Side-chain replacements in a nanobody against FliS

The target was the flagellar secretion chaperone FliS from Acidobacteriota.

Target sequence: MHNKGAQAYLQTHVQSRTPVELVVMLYDGAIRFLGQARDAMASGDLVVKRHALSRGLAIVQELQHMLNMEAGGEVAQRLDGLYTYVLGRCYEANVQRDTKGLEEAIRLLTPLRDAWASVAATPTTPGA

Starting nanobody sequence: QVQLVESGGGVVQPGRSLRLSCAASGFTFIELTMGWYRQAPGKQRELVASITLGLGLINYADSVKGRFTISRDNSKNTMYLQMNSLKPEDTAVYYCATLGVDLEELKKYEHWGQGTQVTVSS

Structure prediction before any mutation:
């Protein structure tokens, strides 16, 4: 049941995307929901925090499930470890009611999002 | 420091084959993609083939599909481009490139090799 939020999010956005564009959209969603959870935790809005955190974590888990552990080799293993770390930091932040783990998760995901976006923007355009 | 070293370029007749190699070293970051790009005289650099590491996705430019094959030997940290049925239009400098993230410095890296010349002429 952890992935219902990710599945719903995917269904509304997936219809005409390349696989890498989908990864970027998932990163954007995860960063946005984790940011909402951070802000809600800081303001004491437990209902919003629970909703946003659940969706953000589900998206990170979906990114983890998209990895090709056989074909992706060491890179897939390193990304898998990163996503596991991010999930753990978010869990710690929730239990301790401390936004630092959420802030670190966002800080780690953001440069990855930017790099995936560069991969997605790399065209196979014929020379001008 | 990441180093990418291309080899395998040369001069060949149309219809022949070449295999390019890209030896990579110095990894301290997560590589998201590795790819081959080419630049013909007077033209912009274009993607030829890429591997999206972690996802196992391979892309080819339409102009090389069915003729070129990209692969990687993870045990040697080497990426290959097998180029079959070469045409004069394939003449270019071929570059190996990678794009990734350094999680200690929290920034994107893009790194390019120096290039290897491929010339297809009769």
């Amino acid at each position: 049941m952890h992935n219902k939020g990710a599945q719903a999010y995917l269904q509304t956005h997936v219809q005409s995307r390349t696989p890498v564009e989908l990864v970027v959209m998932l990163y954007d969603g995860a960063i946005r929901f984790l940011g909402q959870a951070r802000d809600a935790m800081a303001s004491g809005d437990l209902v919003v925090k629970r909703h946003a955190l659940s969706r953000g974590l589900a998206i990170v888990q979906e990114l983890q499930h998209m990895l090709n552990m056989e074909a992706g080799g060491e890179v897939a293993q390193r990304l898998d470890g990163l996503y596991t770390y991010v999930l753990g930091r978010c869990y710690e932040a929730n239990v301790q009611r401390d936004t630092k783990g959420l802030e670190e998760a966002i800080r780690l995901l953001t440069p990855l999002r930017d790099a995936w976006a560069s991969v997605a923007a790399t065209p196979t355009t014929p020379g001008a | 420091q990441v180093q990418l070293v291309e080899s395998g370029g040369g001069v060949v007749q149309p219809g022949r084959s070449l295999r390019l190699s890209c030896a990579a070293s110095g990894f301290t970051f997560i590589e998201l993609t590795m790819g081959w790009y080419r630049q013909a005289p007077g033209k912009q650099r274009e993607l030829v083939a890429s591997i999206t590491l972690g996802l196992g996705l391979i892309n080819y430019a339409d102009s090389v599909k069915g003729r070129f094959t990209i692969s990687r030997d993870n045990s040697k940290n080497t990426m290959y481009l097998q180029m079959n049925s070469l045409k004069p239009e394939d003449t270019a400098v071929y570059y190996c490139a990678t794009l990734g993230v350094d999680l200690e410095e929290l920034k994107k890296y893009e790194h390019w090799g120096q290039g290897t010349q491929v010339t297809v002429s009769s």

All structures and effects on binding described here were computed, and none was measured.

The first mutant, p.Leu55Phe + p.Gly56Asn, changed the nanobody's CDR2 loop, where Leu55 lay against target Trp116 and Gly56 grazed target Asn68 and Ala71. Predicted affinity was essentially unchanged, so the starting design remained the reference, the best design so far. The nanobody shifted, with Phe55 reaching target Val23, Leu63, Met66 and Leu67 as well as Trp116, and Asn56 settling against Asn68 and Ala71. Contacts elsewhere were both made and broken, and these effects may have cancelled.

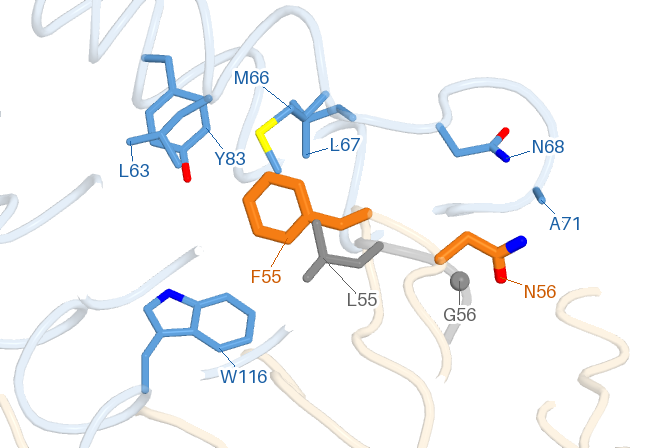
The p.Leu55Phe + p.Gly56Asn replacements near target Met66, Leu67, Asn68 and Trp116, with old side chains in gray, new ones in orange and target residues in blue. These views use one predicted model apiece and draw its polar contacts as dashes; the text counts only contacts that most of the models share.

In p.Leu32Ala + p.Val101Ala + p.Lys107Pro, the CDR1 residue Leu32 had touched target Leu112, Ala115 and Trp116. In CDR3, Val101 had met target Pro111 and Leu112, while Lys107 only brushed Pro111. The modelled interaction became much weaker, and the mutant could not be placed reliably. The alanines probably removed useful hydrophobic surface, although the proline could also have distorted CDR3.

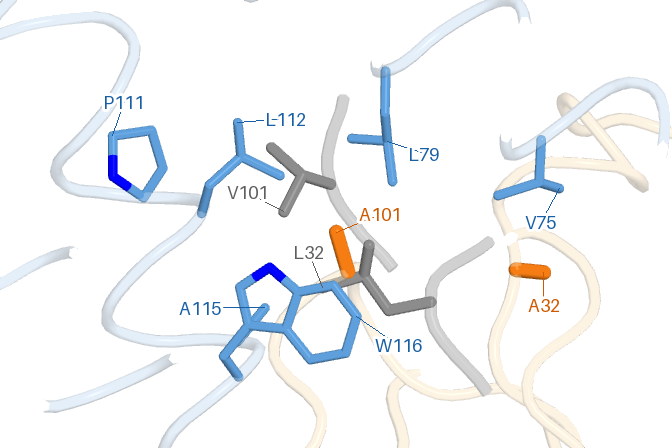
The p.Leu32Ala and p.Val101Ala replacements, laid onto the reference pose beside target Pro111, Leu112, Ala115 and Trp116.

The mutant p.Ile30Tyr + p.Glu31Leu + p.Leu53Val spanned CDR1 and CDR2. Ile30 had rested on target Arg78 and Leu79, and Leu53 on target Val75, which Glu31 scarcely reached. Predicted affinity was lower. No dependable structure emerged to show whether the bulkier tyrosine, the lost charge or the shorter valine was responsible.

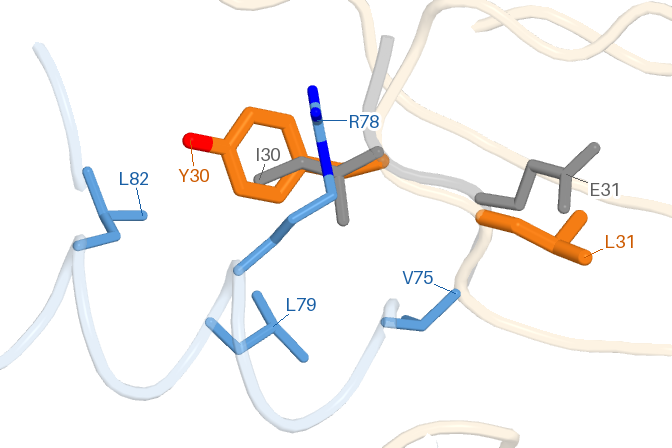
The p.Ile30Tyr and p.Glu31Leu replacements with target Val75, Arg78, Leu79 and Leu82.

The single replacement p.Leu53Ile altered the CDR2 leucine that leaned on target Val75. The modelled interaction grew stronger, and this mutant became the reference. Ile53 kept the contact with Val75 and added target Gly72, about a helical turn away. Isoleucine is the same size as leucine but branches closer to the backbone, so the gain probably came from a shape better matched to the helix surface.

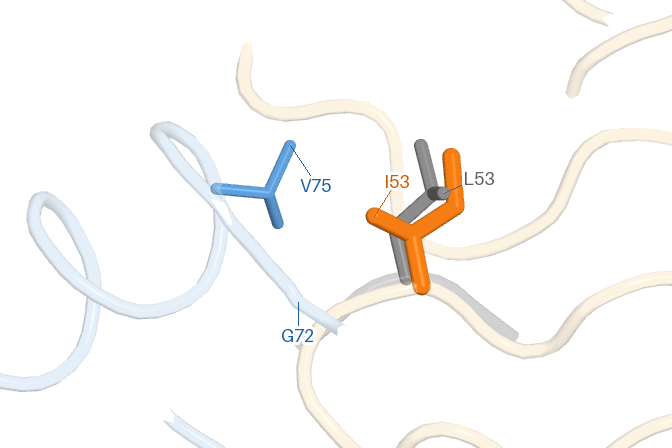
The p.Leu53Ile replacement beside target Gly72 and Val75.

Next came p.Glu31Ala + p.Thr52Lys + p.Ile53Leu. Glu31 had been at the fringe of target Val75, CDR2 residue Thr52 against target Trp116, and Ile53 against target Gly72 and Val75. The combination was expected to hurt binding badly. Ala31 remained marginal, Leu53 gave up Gly72, and Lys52 lay among target Val20, Trp116 and Val119. Undoing the previous gain presumably contributed, and placing a charge among nonpolar side chains may have cost more.

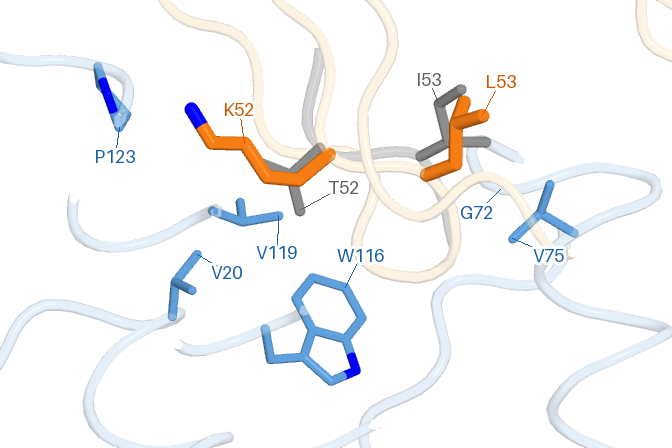
The p.Thr52Lys and p.Ile53Leu replacements with target Val20, Gly72, Val75, Trp116 and Val119.

Each binding loop was changed in p.Leu32Gln + p.Leu55Pro + p.Leu99Ile. In the reference, Leu32 contacted target Ala115 and Trp116, Leu55 contacted target Met66, Leu67 and Trp116, and Leu99 contacted target Ala115 and Ser118. Predicted affinity was far lower, and the binding geometry was uncertain. A polar glutamine and a backbone-restricting proline could each have disturbed the hydrophobic cover over Trp116, but their effects could not be separated from that of Ile99.

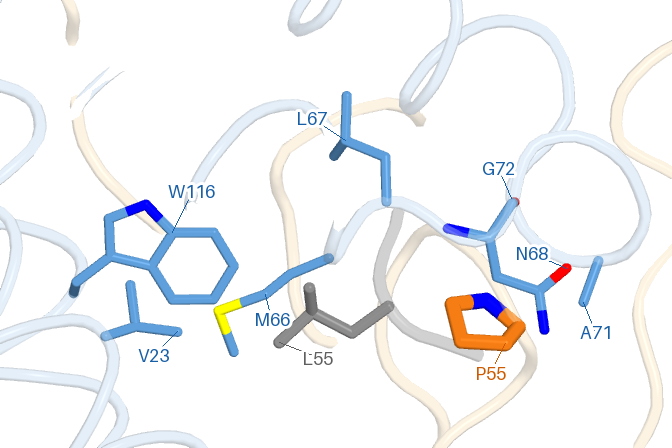
The p.Leu55Pro replacement, superimposed on the reference pose near target Met66, Leu67 and Trp116.

The replacements p.Phe29Leu + p.Glu31Pro + p.Leu32Ile all fell in CDR1. The backbone of Phe29 had formed a hydrogen bond to target Arg78, Glu31 had skimmed target Val75, and Leu32 had adjoined target Ala115 and Trp116. A much weaker modelled interaction resulted, with no trustworthy placement. Proline may have bent the loop away from the shape that this backbone bond required, though no contacts were available to confirm it.

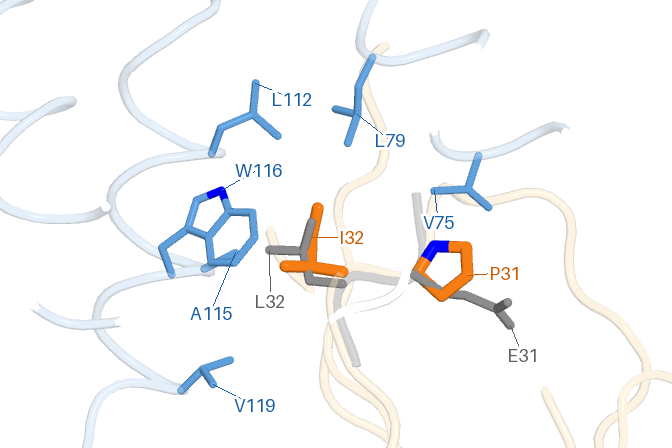
The p.Leu32Ile and p.Glu31Pro replacements near target Val75, Leu79, Ala115 and Trp116.

Aromatic rings were introduced by p.Leu32Trp + p.Thr33Tyr + p.Thr52Tyr. Leu32 had sat against target Ala115 and Trp116, Thr33 against target Val119, and Thr52 against Trp116. These changes were expected to hurt binding severely, and the complex could not be modelled with confidence. Crowding was a plausible cause, since all the enlarged side chains occupied positions facing the same short stretch of helix.

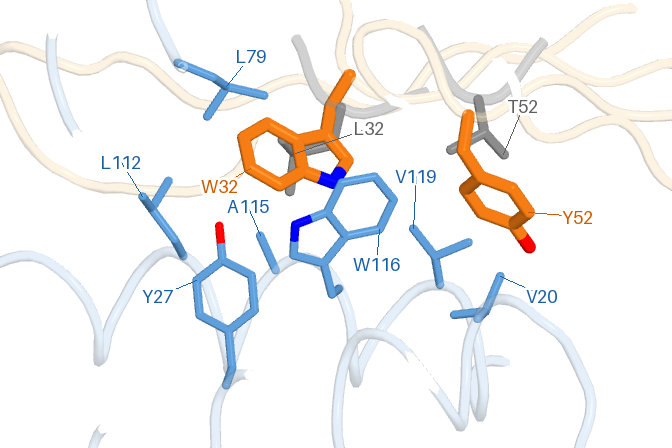
The p.Leu32Trp and p.Thr52Tyr replacements with target Val20, Ala115, Trp116 and Val119.

In p.Leu32Ile + p.Thr52Ile, both original residues had bordered target Trp116, and Leu32 had also met target Ala115. Predicted affinity was higher, and both replacements were carried into a new reference. Ile32 stayed on Trp116, while Ile52 bridged target Val20, Trp116 and Val119. Lysine at position 52 had reached the same residues in a mutant that fared far worse, suggesting that nonpolar character mattered more than reach. Neither isoleucine was tested alone, however.

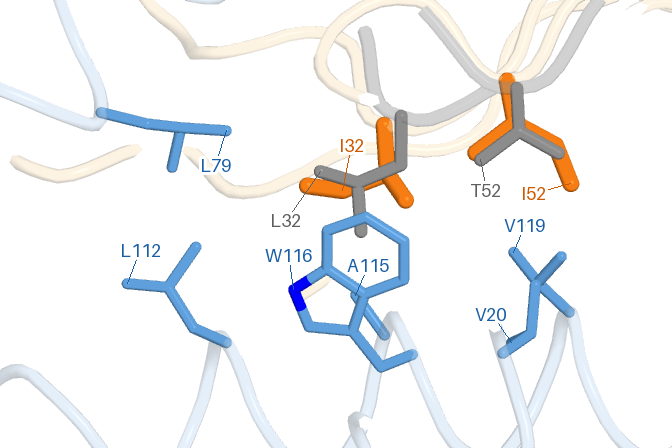
The p.Leu32Ile + p.Thr52Ile replacements among target Val20, Ala115, Trp116 and Val119.

The mutant p.Leu57Asn + p.Asn59Phe + p.Leu106Ile changed residues that rested on target prolines: Leu57 and Asn59 of CDR2 on Pro19 and Pro126, respectively, and Leu106 of CDR3 on Pro111. The modelled interaction weakened sharply, leaving no reliable view of the new contacts. A proline ring offers a nonpolar surface that Asn57 may have suited poorly, but either of the other replacements could have contributed.

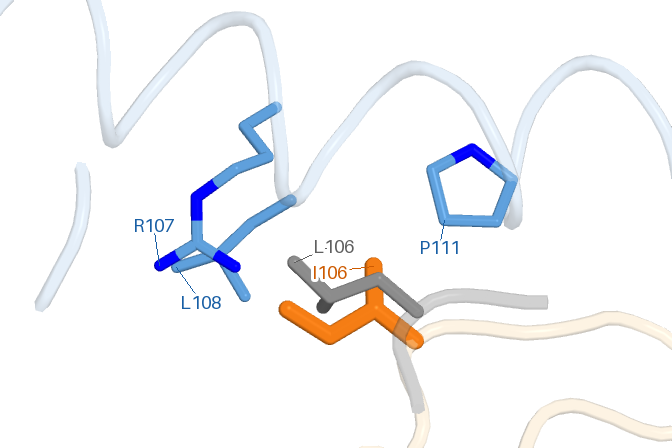
The p.Leu106Ile replacement beside target Arg107, Leu108 and Pro111.

With p.Thr33Lys + p.Leu106Asn, the affected contacts were those of Thr33 with target Val119 and Leu106 with target Pro111. Predicted affinity dropped steeply. Both contacts nevertheless survived, and Asn106 added a hydrogen bond to the backbone of target Arg107, so the contacts alone did not explain the loss. One possibility was the cost of stripping water from charged or polar groups next to nonpolar partners.

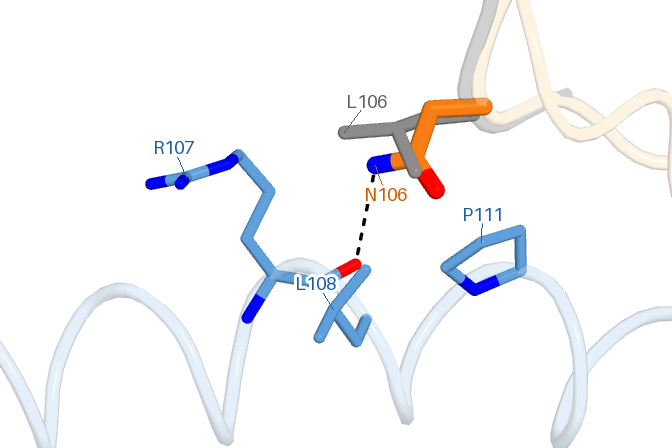
The p.Leu106Asn replacement with target Arg107, Leu108 and Pro111.

The pair p.Leu99Phe + p.Lys107Arg lay in CDR3, where Leu99 had touched target Ala115 and Lys107 had made only glancing contact with target Pro111. The modelled interaction was far weaker. Arg107 stayed peripheral, whereas Phe99 left Ala115 for target Ser118 and Val119. The rigid ring may have fitted poorly where leucine had been, although it was not tested separately.

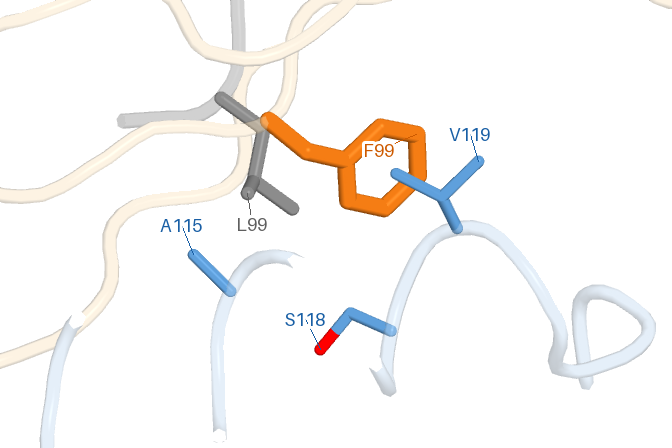
The p.Leu99Phe replacement near target Ala115, Ser118 and Val119.

Before p.Glu31Pro + p.Ile53Ser + p.Lys108Pro, Glu31 had lightly touched target Val75, and Ile53 had covered target Gly72 and Val75. Lys108 of CDR3 had lain along target Ala115 and formed a hydrogen bond to target Ser118. Predicted affinity was much lower, and no clear binding arrangement was found. Serine lacks isoleucine's hydrophobic bulk, and proline both constrains a loop and cannot donate a hydrogen bond, so several parts of the interface may have suffered together.

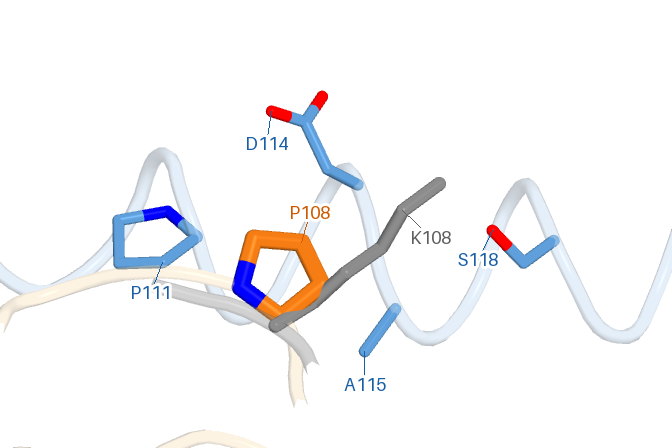
The p.Lys108Pro replacement with target Pro111, Asp114, Ala115 and Ser118.

In p.Gly54Leu + p.Tyr109Ser + p.Glu110Tyr, the CDR2 glycine had shared a backbone-to-backbone hydrogen bond with target Asn68, while the CDR3 residues Tyr109 and Glu110 had no lasting contact with FliS. The set was expected to help binding and became the reference. Leu54 traded the hydrogen bond for a hydrophobic patch formed by target Val75, Ala76, Leu79 and Trp116. Tyr110 reached target Pro126, and Ser109 remained unengaged. Nanobody Glu31 also gained a salt bridge to target Arg78 and closer contact with Val75. Any of these changes could have contributed.

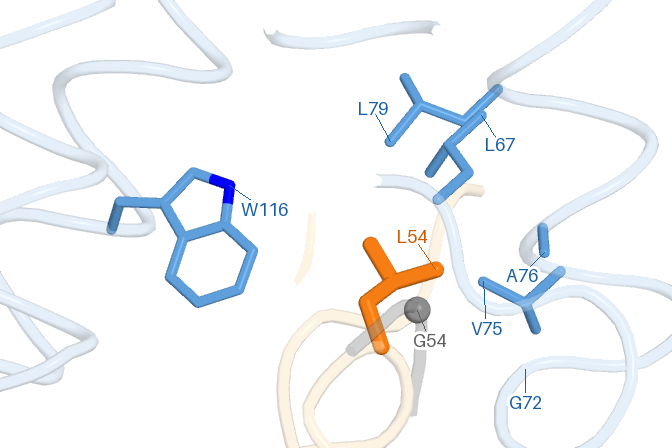
The p.Gly54Leu replacement among target Val75, Ala76, Leu79 and Trp116.

The replacement p.Leu54Ala shortened the side chain lying against target Val75, Ala76, Leu79 and Trp116. Predicted affinity stayed about level, and the reference kept Leu54. Ala54 relinquished that patch but recovered the backbone hydrogen bond with target Asn68. The two arrangements may have been of similar value, or the preceding gain may have arisen largely at nanobody positions 109 and 110. In either case, leucine's bulk appeared dispensable.

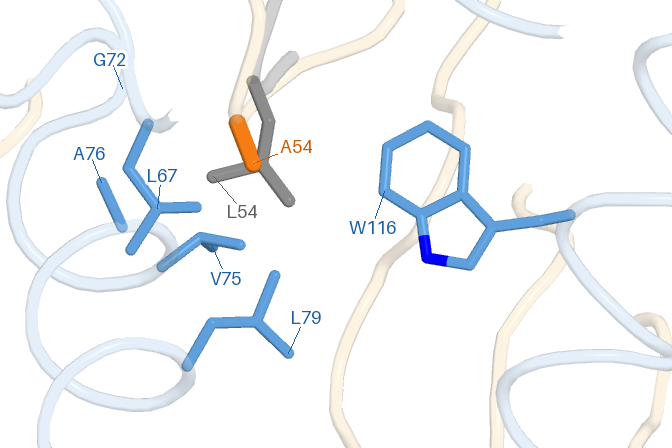
The p.Leu54Ala replacement with target Val75, Ala76, Leu79 and Trp116.

The mutant p.Lys108Trp replaced the lysine that contacted target Ala115 and hydrogen-bonded to target Ser118. The modelled interaction got weaker. Trp108 spread over target Asp114, Ala115 and Ser118, but the hydrogen bond was gone. Broader contact apparently did not repay the loss of that bond, or perhaps of a positive charge near the acidic Asp114.

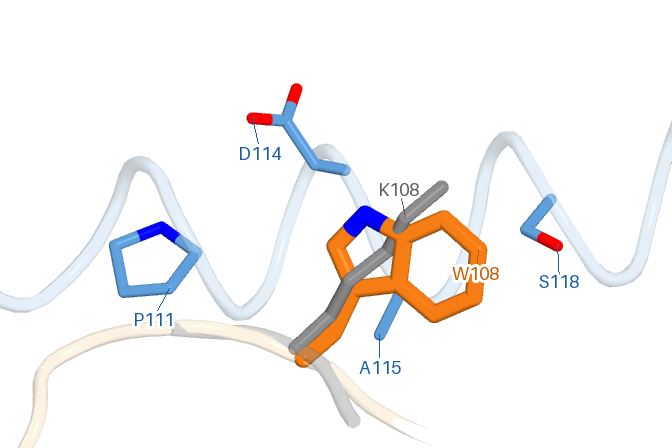
The p.Lys108Trp replacement beside target Asp114, Ala115 and Ser118.

In p.Phe29Trp + p.Lys108Val, the same lysine, facing target Ala115 and Ser118, was changed along with Phe29, whose backbone bonded to target Arg78. Predicted affinity was lower, and the reference was retained. Trp29 preserved the backbone bond, while Val108 touched target Asp114 and Ala115 without bonding to Ser118. Although nanobody Tyr110 picked up a hydrogen bond to that serine, losing lysine again seemed the likely cost, with an effect of Trp29 not excluded.

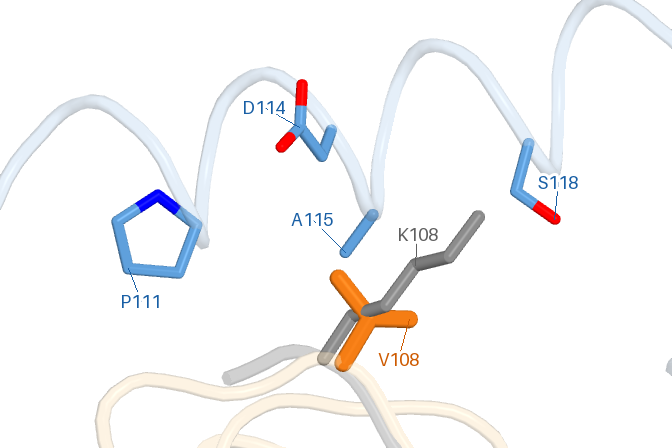
The p.Lys108Val replacement near target Asp114, Ala115 and Ser118.

The best design overall carried p.Leu32Ile + p.Thr52Ile + p.Leu53Ile + p.Gly54Leu + p.Tyr109Ser + p.Glu110Tyr. Its predicted affinity was far higher than that of the starting nanobody, and its interface was modelled with confidence.

Final nanobody sequence: QVQLVESGGGVVQPGRSLRLSCAASGFTFIEITMGWYRQAPGKQRELVASIIILLGLINYADSVKGRFTISRDNSKNTMYLQMNSLKPEDTAVYYCATLGVDLEELKKSYHWGQGTQVTVSS

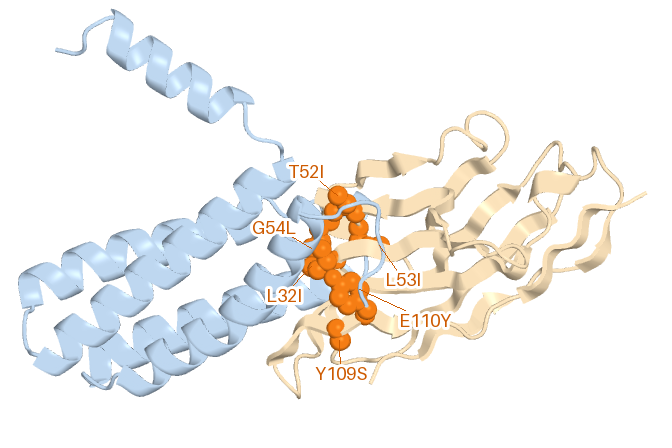
The whole final complex, with FliS in pale blue, the nanobody in pale orange and side chains that differ from the start as orange spheres.

Taken together, the predictions favored aliphatic side chains over the helical surface around target Trp116 and Val75. Nanobody Ile32, Ile52, Leu54 and Leu55 surrounded Trp116, while Ile53 fitted against target Gly72 and Val75 and was the only replacement predicted to help on its own. Position 54 also accepted alanine, and position 55 accepted phenylalanine alongside Asn56. Nanobody Ile30 and Val101 extended the nonpolar contact to target Leu112, Thr33 met target Val119, and Leu57 and Tyr110 covered target Pro19 and Pro126, respectively.

Among polar contacts, the predictions favored keeping lysine at nanobody position 108, next to target Ser118, and the best design engaged target Arg78 through Glu31 and the backbone of Phe29. They disfavored mutants with prolines in the binding loops, lysine at positions 33 or 52, small or polar substitutes for the hydrophobic residues at 32, 53, 57, 101 and 106, or aromatic rings at 30, 32, 33, 52 and 99. Those warnings came from combined replacements, so they applied more firmly to the combinations than to any single residue.